Q: How can a binder grip a site where exposed hydrophobic side chains lie among acidic and basic ones? The target is a DUF309 domain-containing protein from a Calditrichota bacterium.

Target: MGDRYRWSGFMDQREYWHRGLEHLRSGRFFDAHEEWEIPWRKMQGDRRSFWQAMIQWSVGAYHYQNGNLTGCRNLWTKALRRCEEILHRRGSASLSVVEQLREHLRDRLAEVERGENPLPAVLAFARNEVTGEWFDGLIGGL

Starting minibinder: MSRRRRLSPAERRRVAREIIEALLEYRRIHRAQVAARGHPDEEDPRFGRLFARVDEGLGQLSVYSPEQEAMGMALQPSNEAAAQEVVRRLRALI

Backbone model:
Amino acid sequence: MGDRYRWSGFMDQREYWHRGLEHLRSGRFFDAHEEWEIPWRKMQGDRRSFWQAMIQWSVGAYHYQNGNLTGCRNLWTKALRRCEEILHRRGSASLSVVEQLREHLRDRLAEVERGENPLPAVLAFARNEVTGEWFDGLIGGL
Amino acid sequence: MSRRRRLSPAERRRVAREIIEALLEYRRIHRAQVAARGHPDEEDPRFGRLFARVDEGLGQLSVYSPEQEAMGMALQPSNEAAAQEVVRRLRALI
Repeated sequence: MGDRYRWSGFMDQREYWHRGLEHLRSGRFFDAHEEWEIPWRKMQGDRRSFWQAMIQWSVGAYHYQNGNLTGCRNLWTKALRRCEEILHRRGSASLSVVEQLREHLRDRLAEVERGENPLPAVLAFARNEVTGEWFDGLIGGL
Repeated sequence: MSRRRRLSPAERRRVAREIIEALLEYRRIHRAQVAARGHPDEEDPRFGRLFARVDEGLGQLSVYSPEQEAMGMALQPSNEAAAQEVVRRLRALI
């Protein structure tokens, strides 16, 4: 163990990311948010805001799983607004992960408004689109 | 300079106690909000303050893995075993 690890009380942010994503891909949305809140609390600026949108995305799915459509809509609306605000401040061309989440949230909210189940598409997005490149965007781009 | 490198035994006990207190309060508030609302109010300023105390305190004690890993899991309120283990380990460092 080198000095760079001895004072840290927490795992590498990449470990929290991977554990949260594994939970999310398995439909354990409450567990995913618990993993992601830890690194989020050490973040600032637009990175913190986007990571918060990710957490709200997961907790919204959790509420949908439990039949709380109002909670789902409220949290996904907040997450969508965070993505829109980041893109407004920084421009969309340089922030593809923020655009991808924004588009995803818009589509899922439309499904909920039509009385359709958004969770299959949440899981598909988590498994197919949320990749290691996303983590690089979360740490390096923001 | 030995003071820059290490805390005294009394300072270590104080820091360990402060970490334990902050950890348990963080968990208490989080669980209460989950029980009442279904999820935490992540913007409640108490969470940020308590988290910062835990993080800074562990840095002062130079705690390593696996204590680092256990502490992160202890801040997950659904993980009672991790919280119990971290409290036990911090008390033993005193």

A: It has to cover the greasy patches while leaving nearby charges paired or solvated. All structures and outcomes here are computed; none is measured.

Q: The first candidate is G38K+Q76Y, in the binder's loops. G38 grazes target F30, Y62 and H63; Q76 rests against target E34 and hydrogen-bonds to its neighbor E35. What happens?

A: Predicted affinity is lower, and the binder has no reliable placement. Tyrosine may fit poorly where glutamine meets the acids, though the lysine could also be responsible.

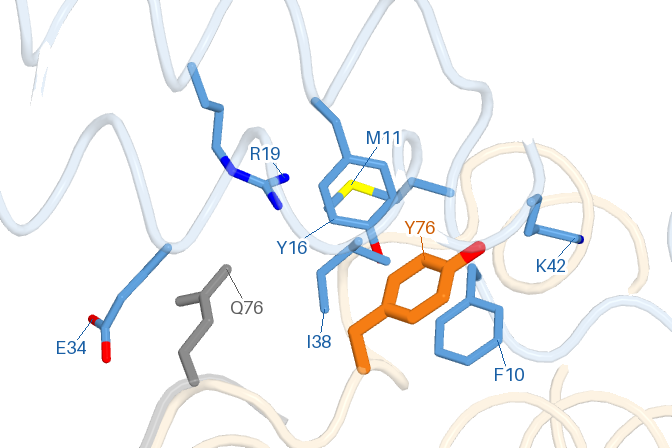
Q76Y overlaid on the earlier pose near target E34 and I38, with the old side chain gray, the new orange and target residues blue. Throughout, dashed lines are the polar contacts of just the one model drawn; some don't hold up in repeat predictions, and the text doesn't count them.

Q: And H39V+E42M? Loop residue H39 contacts target V59 and hydrogen-bonds to target H63. E42 lies against target W40 and hydrogen-bonds to target Q52, Q56 and, through its backbone, R41.

A: Predicted affinity is about unchanged, so the start remains the running best. Valine touches target V59, Y62 and H63, and methionine target W40 and I55. Added packing may offset the lost side-chain hydrogen bonds.

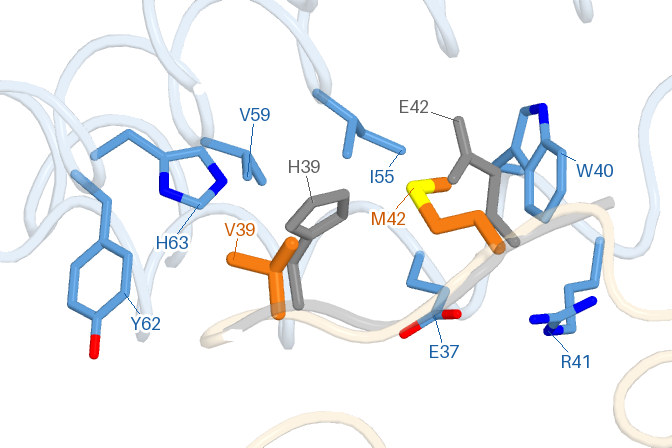
H39V+E42M among target W40, I55, V59 and H63.

Q: What about E42L+Q68S, replacing that glutamate and a third-helix glutamine touching target G9?

A: This is predicted to strengthen binding and becomes the running best. Leucine nestles against target E37, W40 and I55, serine has no lasting contact, and binder Y26 gains a hydrogen bond to target E37. A hydrophobe plausibly suits this spot better than an acid beside another acid, although neither substitution is isolated.

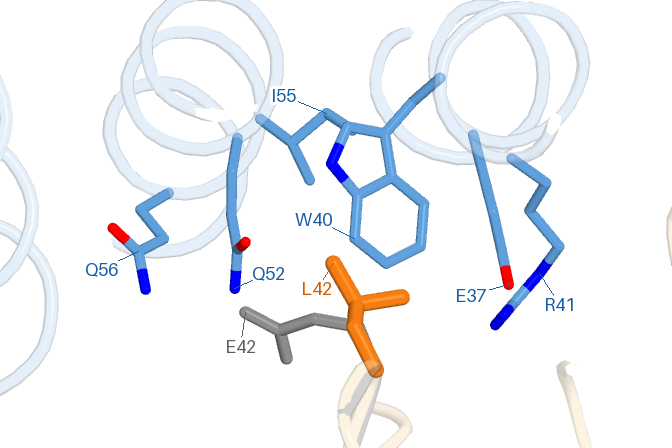
E42L beside target E37, W40 and I55.

Q: L42H+D55G replaces that leucine and second-helix D55, which touches target F10 and forms a salt bridge with target K42. The result?

A: It is computed to be unfavorable. Histidine hydrogen-bonds to target E37 but loses target I55, glycine makes no steady contact, and the binder shifts. Losing the salt bridge and loosening the helix may both contribute.

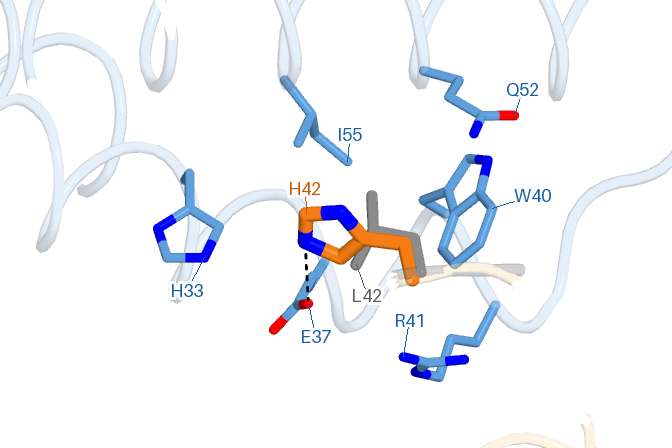
L42H near target E37, W40 and I55.

Q: Suppose D55 changes differently, in D55Q+P77N? Loop residue P77 only brushes target E34.

A: Predicted affinity is far lower, with no dependable pose. Glutamine cannot preserve the charge pair, and removing proline may slacken the loop.

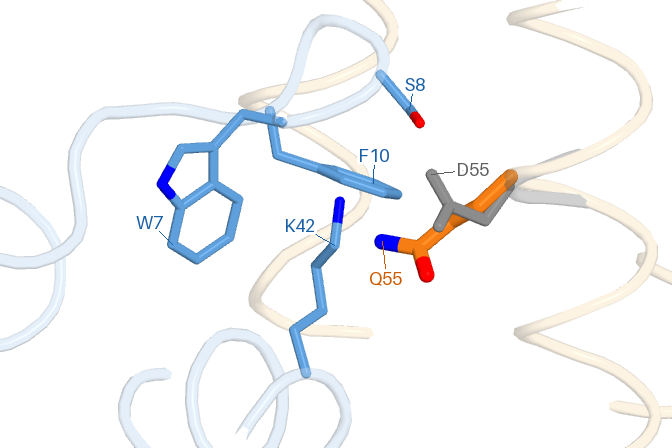
D55Q overlaid on the earlier pose near target F10 and K42.

Q: How does Y26E+M73R fare? First-helix Y26 hydrogen-bonds to target E37 and R41; third-helix M73 leans on target M11.

A: It is expected to reduce affinity sharply, and the binding geometry is uncertain. Glutamate might repel target E37, while arginine brings charge to a nonpolar contact.

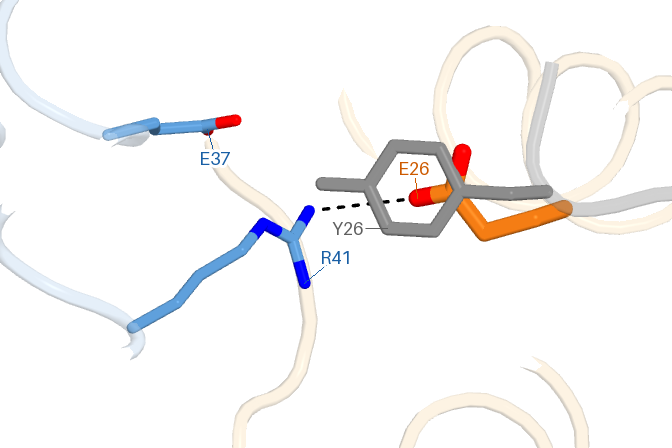
Y26E with target E37 and R41.

Q: Y64D+Q76S alters the glutamine beside target E35 and a loop tyrosine hydrogen-bonded to target G9's backbone. What follows?

A: Binding is predicted to weaken greatly, without a trustworthy pose. Serine is probably too short to replace glutamine, and aspartate lacks tyrosine's packing surface.

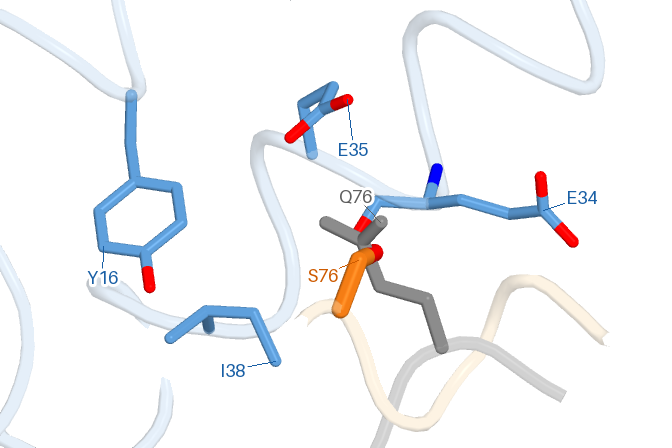
Q76S near target E34, E35 and I38.

Q: And H39A+S65R? H39 meets target V59 and H63, while third-helix S65 has no regular partner.

A: Predicted affinity drops. Alanine scarcely reaches those two residues, arginine finds no steady contact, and the binder shifts, bringing its D55 and S68 against target W7. Lost packing at position 39 is a plausible cause.

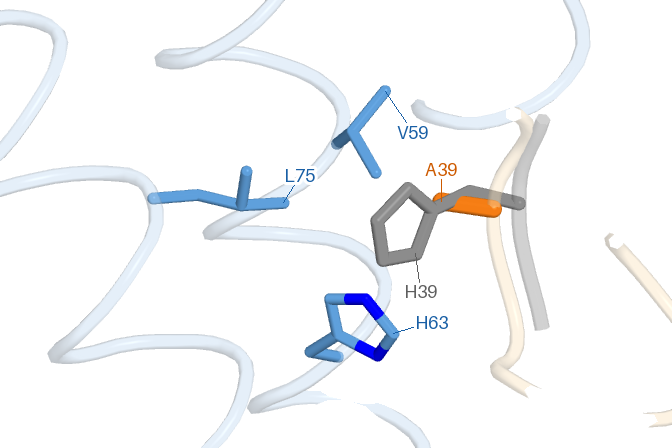
H39A facing target V59, H63 and L75.

Q: What do two lysines, Q76K+P77K, do in the loop touching target E34 and E35?

A: They are computed to be strongly unfavorable, leaving the placement unresolved. Opposite charge apparently cannot replace glutamine's hydrogen-bond geometry, proline's stiffness, or both.

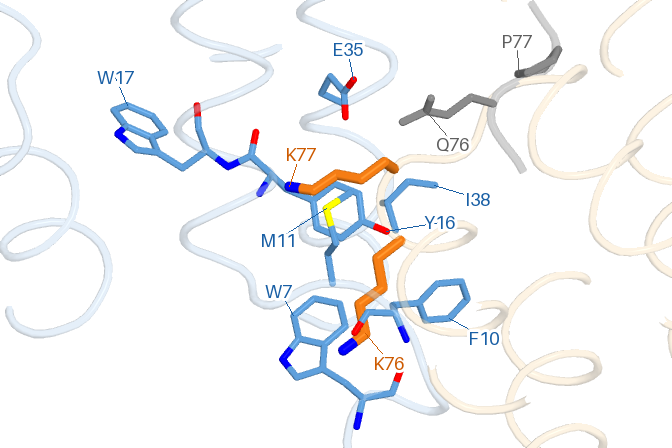
Q76K+P77K overlaid on the earlier pose near target Y16, E35 and I38.

Q: Consider F47Y+S78M. Second-helix F47 lies against target R41, and loop residue S78 hydrogen-bonds to target E34 through both backbone and side chain.

A: Predicted affinity falls steeply, and no convincing pose emerges. Methionine removes a hydroxyl suited to the carboxylate, which may matter, though the tyrosine could share the blame.

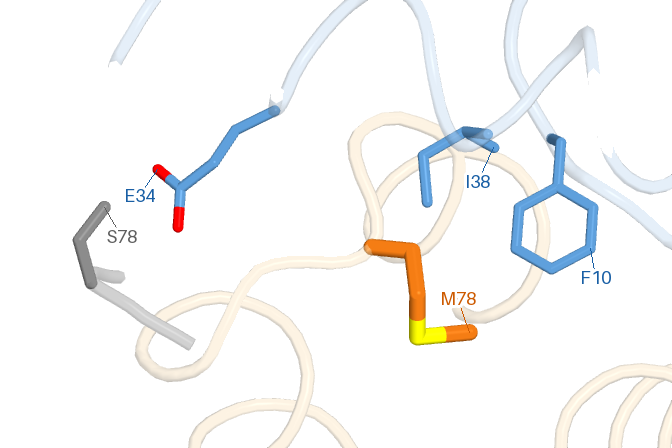
S78M overlaid on the earlier pose near target E34 and I38.

Q: What of L58R+S65R? Second-helix L58 skims target S8, and S65 still lacks a partner.

A: The pair is expected to enhance affinity and joins the running best. R58 lies against target F10 despite the nearby positive charge of target K42; R65 has no steady contact. Arginine's long hydrocarbon stem may help by covering the aromatic ring.

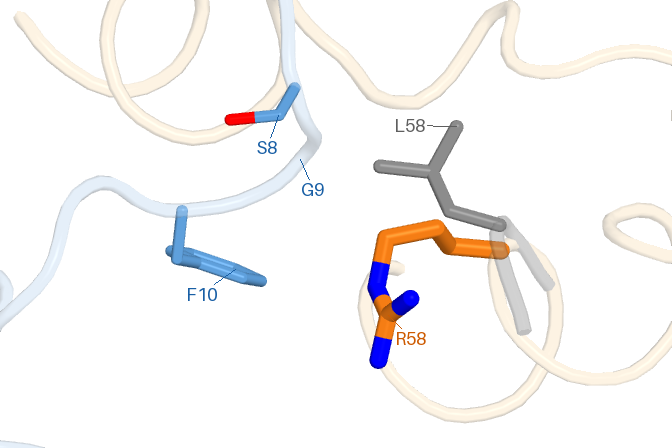
L58R beside target S8, G9 and F10.

Q: And G48Q+S62Q? Second-helix G48 hardly touches target R41, and loop residue S62 has no stable contact.

A: Predicted affinity is higher, making this the running best. Q48 hydrogen-bonds to target R48 and the backbone of target R41, while Q62 grazes target R6. The new bonds probably help, though contacts also rearrange around target G9, whose backbone bonds to binder S68 instead of binder M71 and G72.

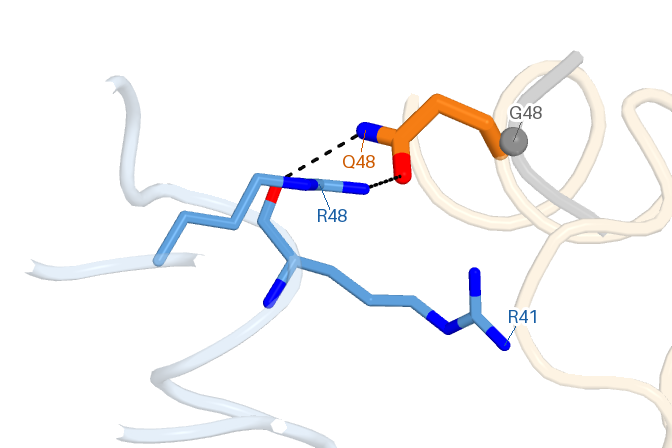
G48Q with target R41 and R48.

Q: F51Y+P77H changes the proline near target E34 and second-helix F51, which sits among target F10, I38, R41 and K42. What is predicted?

A: A large predicted loss of affinity, with no reliable arrangement. Burying a hydroxyl there could be costly, but every candidate replacing P77 fares badly, so the cause is ambiguous.

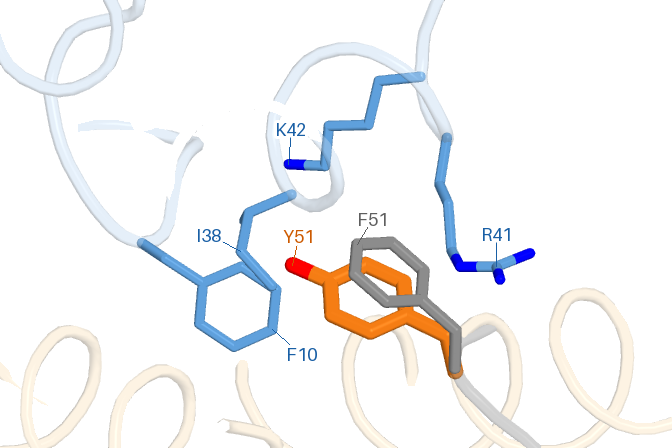
F51Y overlaid on the earlier pose among target F10, I38, R41 and K42.

Q: How about Y26S+L75R? Y26 bridges target E37 and R41, and third-helix L75 covers target F10.

A: It is computed to be highly unfavorable, and the pose is in doubt. Serine likely cannot span the charged pair, and arginine may bury its charge in a hydrophobic patch.

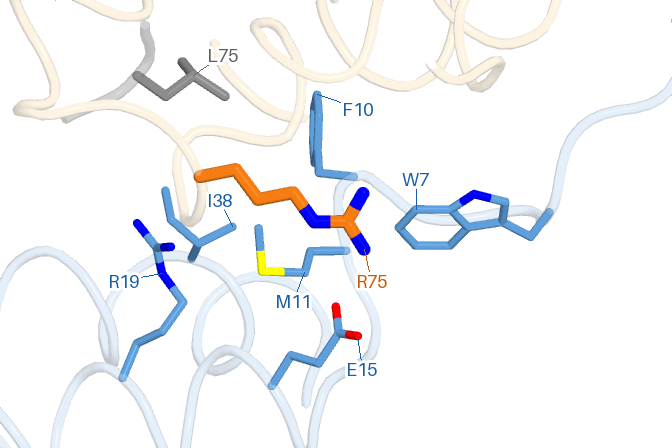
L75R overlaid on the earlier pose near target F10, M11 and I38.

Q: R3L+V63A changes two loop residues that just brush target R6. Does it matter?

A: Predicted affinity is much lower. Neither new residue holds a contact, and the binder shifts, losing interactions including that of its F51 with target F10. The local contacts do not explain so large an effect.

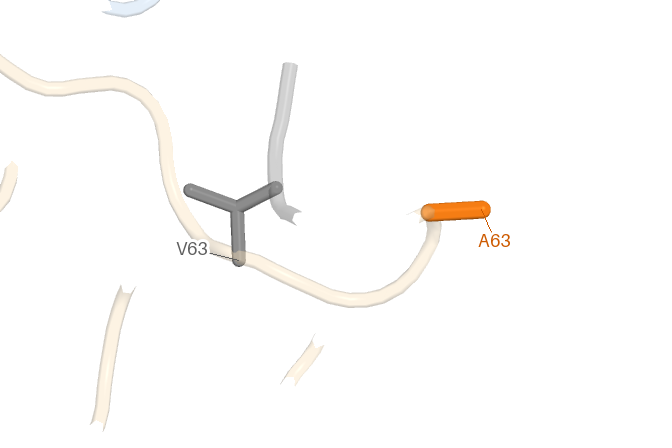
V63A with the old binder overlaid on the new pose and no target residue close enough to draw.

Q: And D55V+L61K, in the second helix? D55 pairs with target K42 and touches target F10; L61 has no steady partner.

A: This is predicted to weaken binding greatly. Valine hardly reaches target F10, lysine engages nothing consistently, and the pose moves. All the candidates replacing D55 lose ground, suggesting that its salt bridge matters.

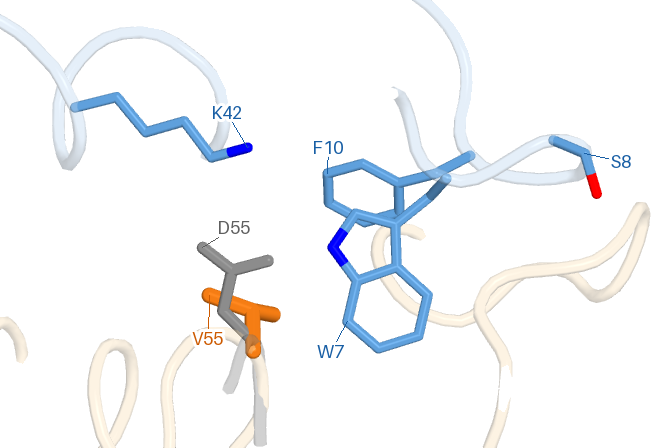
D55V near target F10 and K42.

Q: What about G38E+H39L? G38 skirts target F30, Y62 and H63; H39 now contacts target V59, H63 and L75, hydrogen-bonding to that histidine.

A: It is expected to reduce affinity substantially. Leucine keeps the packing but loses the bond, glutamate makes only glancing contacts, and binder P40 leaves target H33. Since the valine candidate tolerates losing that bond, replacing the loop glycine may be the greater problem.

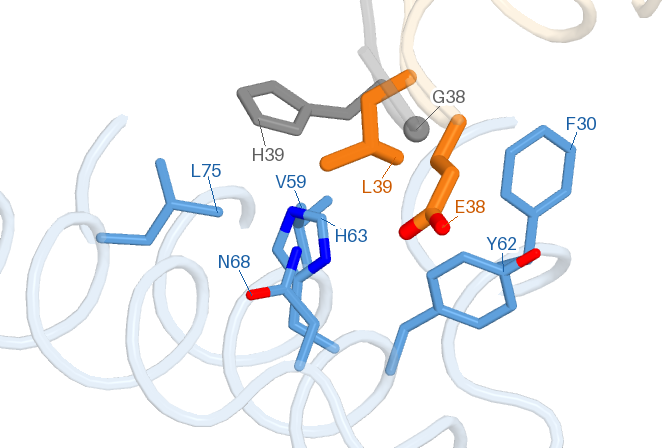
G38E+H39L among target V59, Y62, H63 and L75.

Q: And R65W+Q76H? In the running best, R65 rests on target W7, while Q76 touches target E34 and I38 and hydrogen-bonds to target E35.

A: Predicted affinity is far lower, with no credible placement. Histidine may not reproduce glutamine's reach and bonding, although tryptophan's bulk could also interfere.

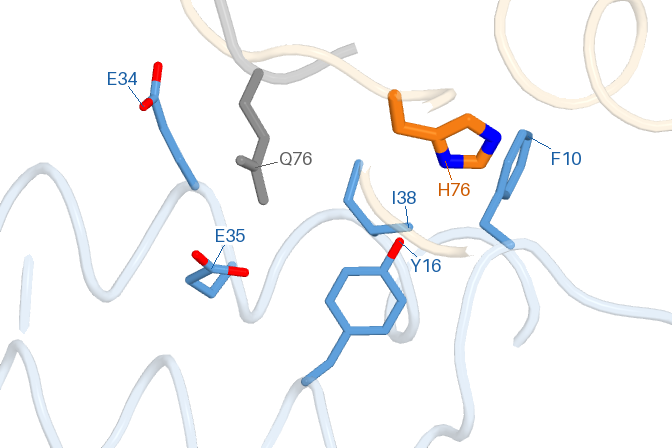
Q76H overlaid on the earlier pose near target E34, E35 and I38.

Q: Which design ranks highest overall?

A: The one carrying E42L+G48Q+L58R+S62Q+S65R+Q68S, with a confidently modelled interface and predicted affinity far above the start.

Its sequence: MSRRRRLSPAERRRVAREIIEALLEYRRIHRAQVAARGHPDLEDPRFQRLFARVDEGRGQLQVYRPESEAMGMALQPSNEAAAQEVVRRLRALI

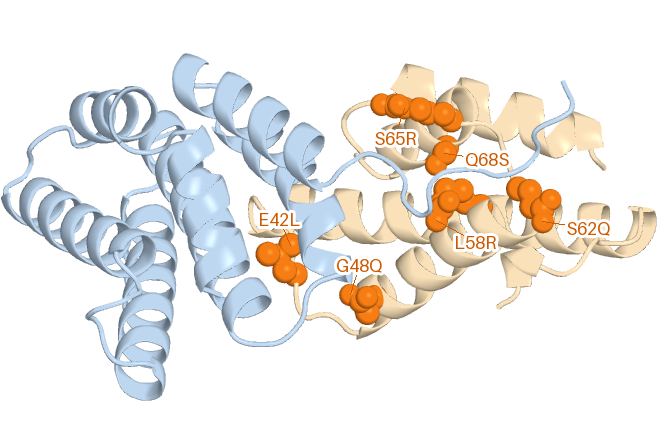
The whole final complex, target pale blue and binder pale orange, with side chains differing from the start as orange spheres.

Q: What does this target want from a binder?

A: The predictions favor hydrophobic packing bordered by well-placed polar groups. Binder F51, V54, L75 and the stem of R58 surround target F10. Leucine suits binder position 42, against target W40 and I55, and binder H39 covers target V59 and H63.

Among polar contacts, they favor binder Y26 bridging target E37 and R41, glutamine at 48 reaching target R41 and R48, aspartate at 55 pairing with target K42, and binder Q76 and S78 bonding to target E35 and E34.

Because the substitutions come in pairs, individual assignments remain tentative. Still, the predictions argue against shortening those polar side chains, adding polarity at binder positions 51 and 75, replacing binder G38 or P77, or trading a fitted hydrogen bond for mere opposite charge.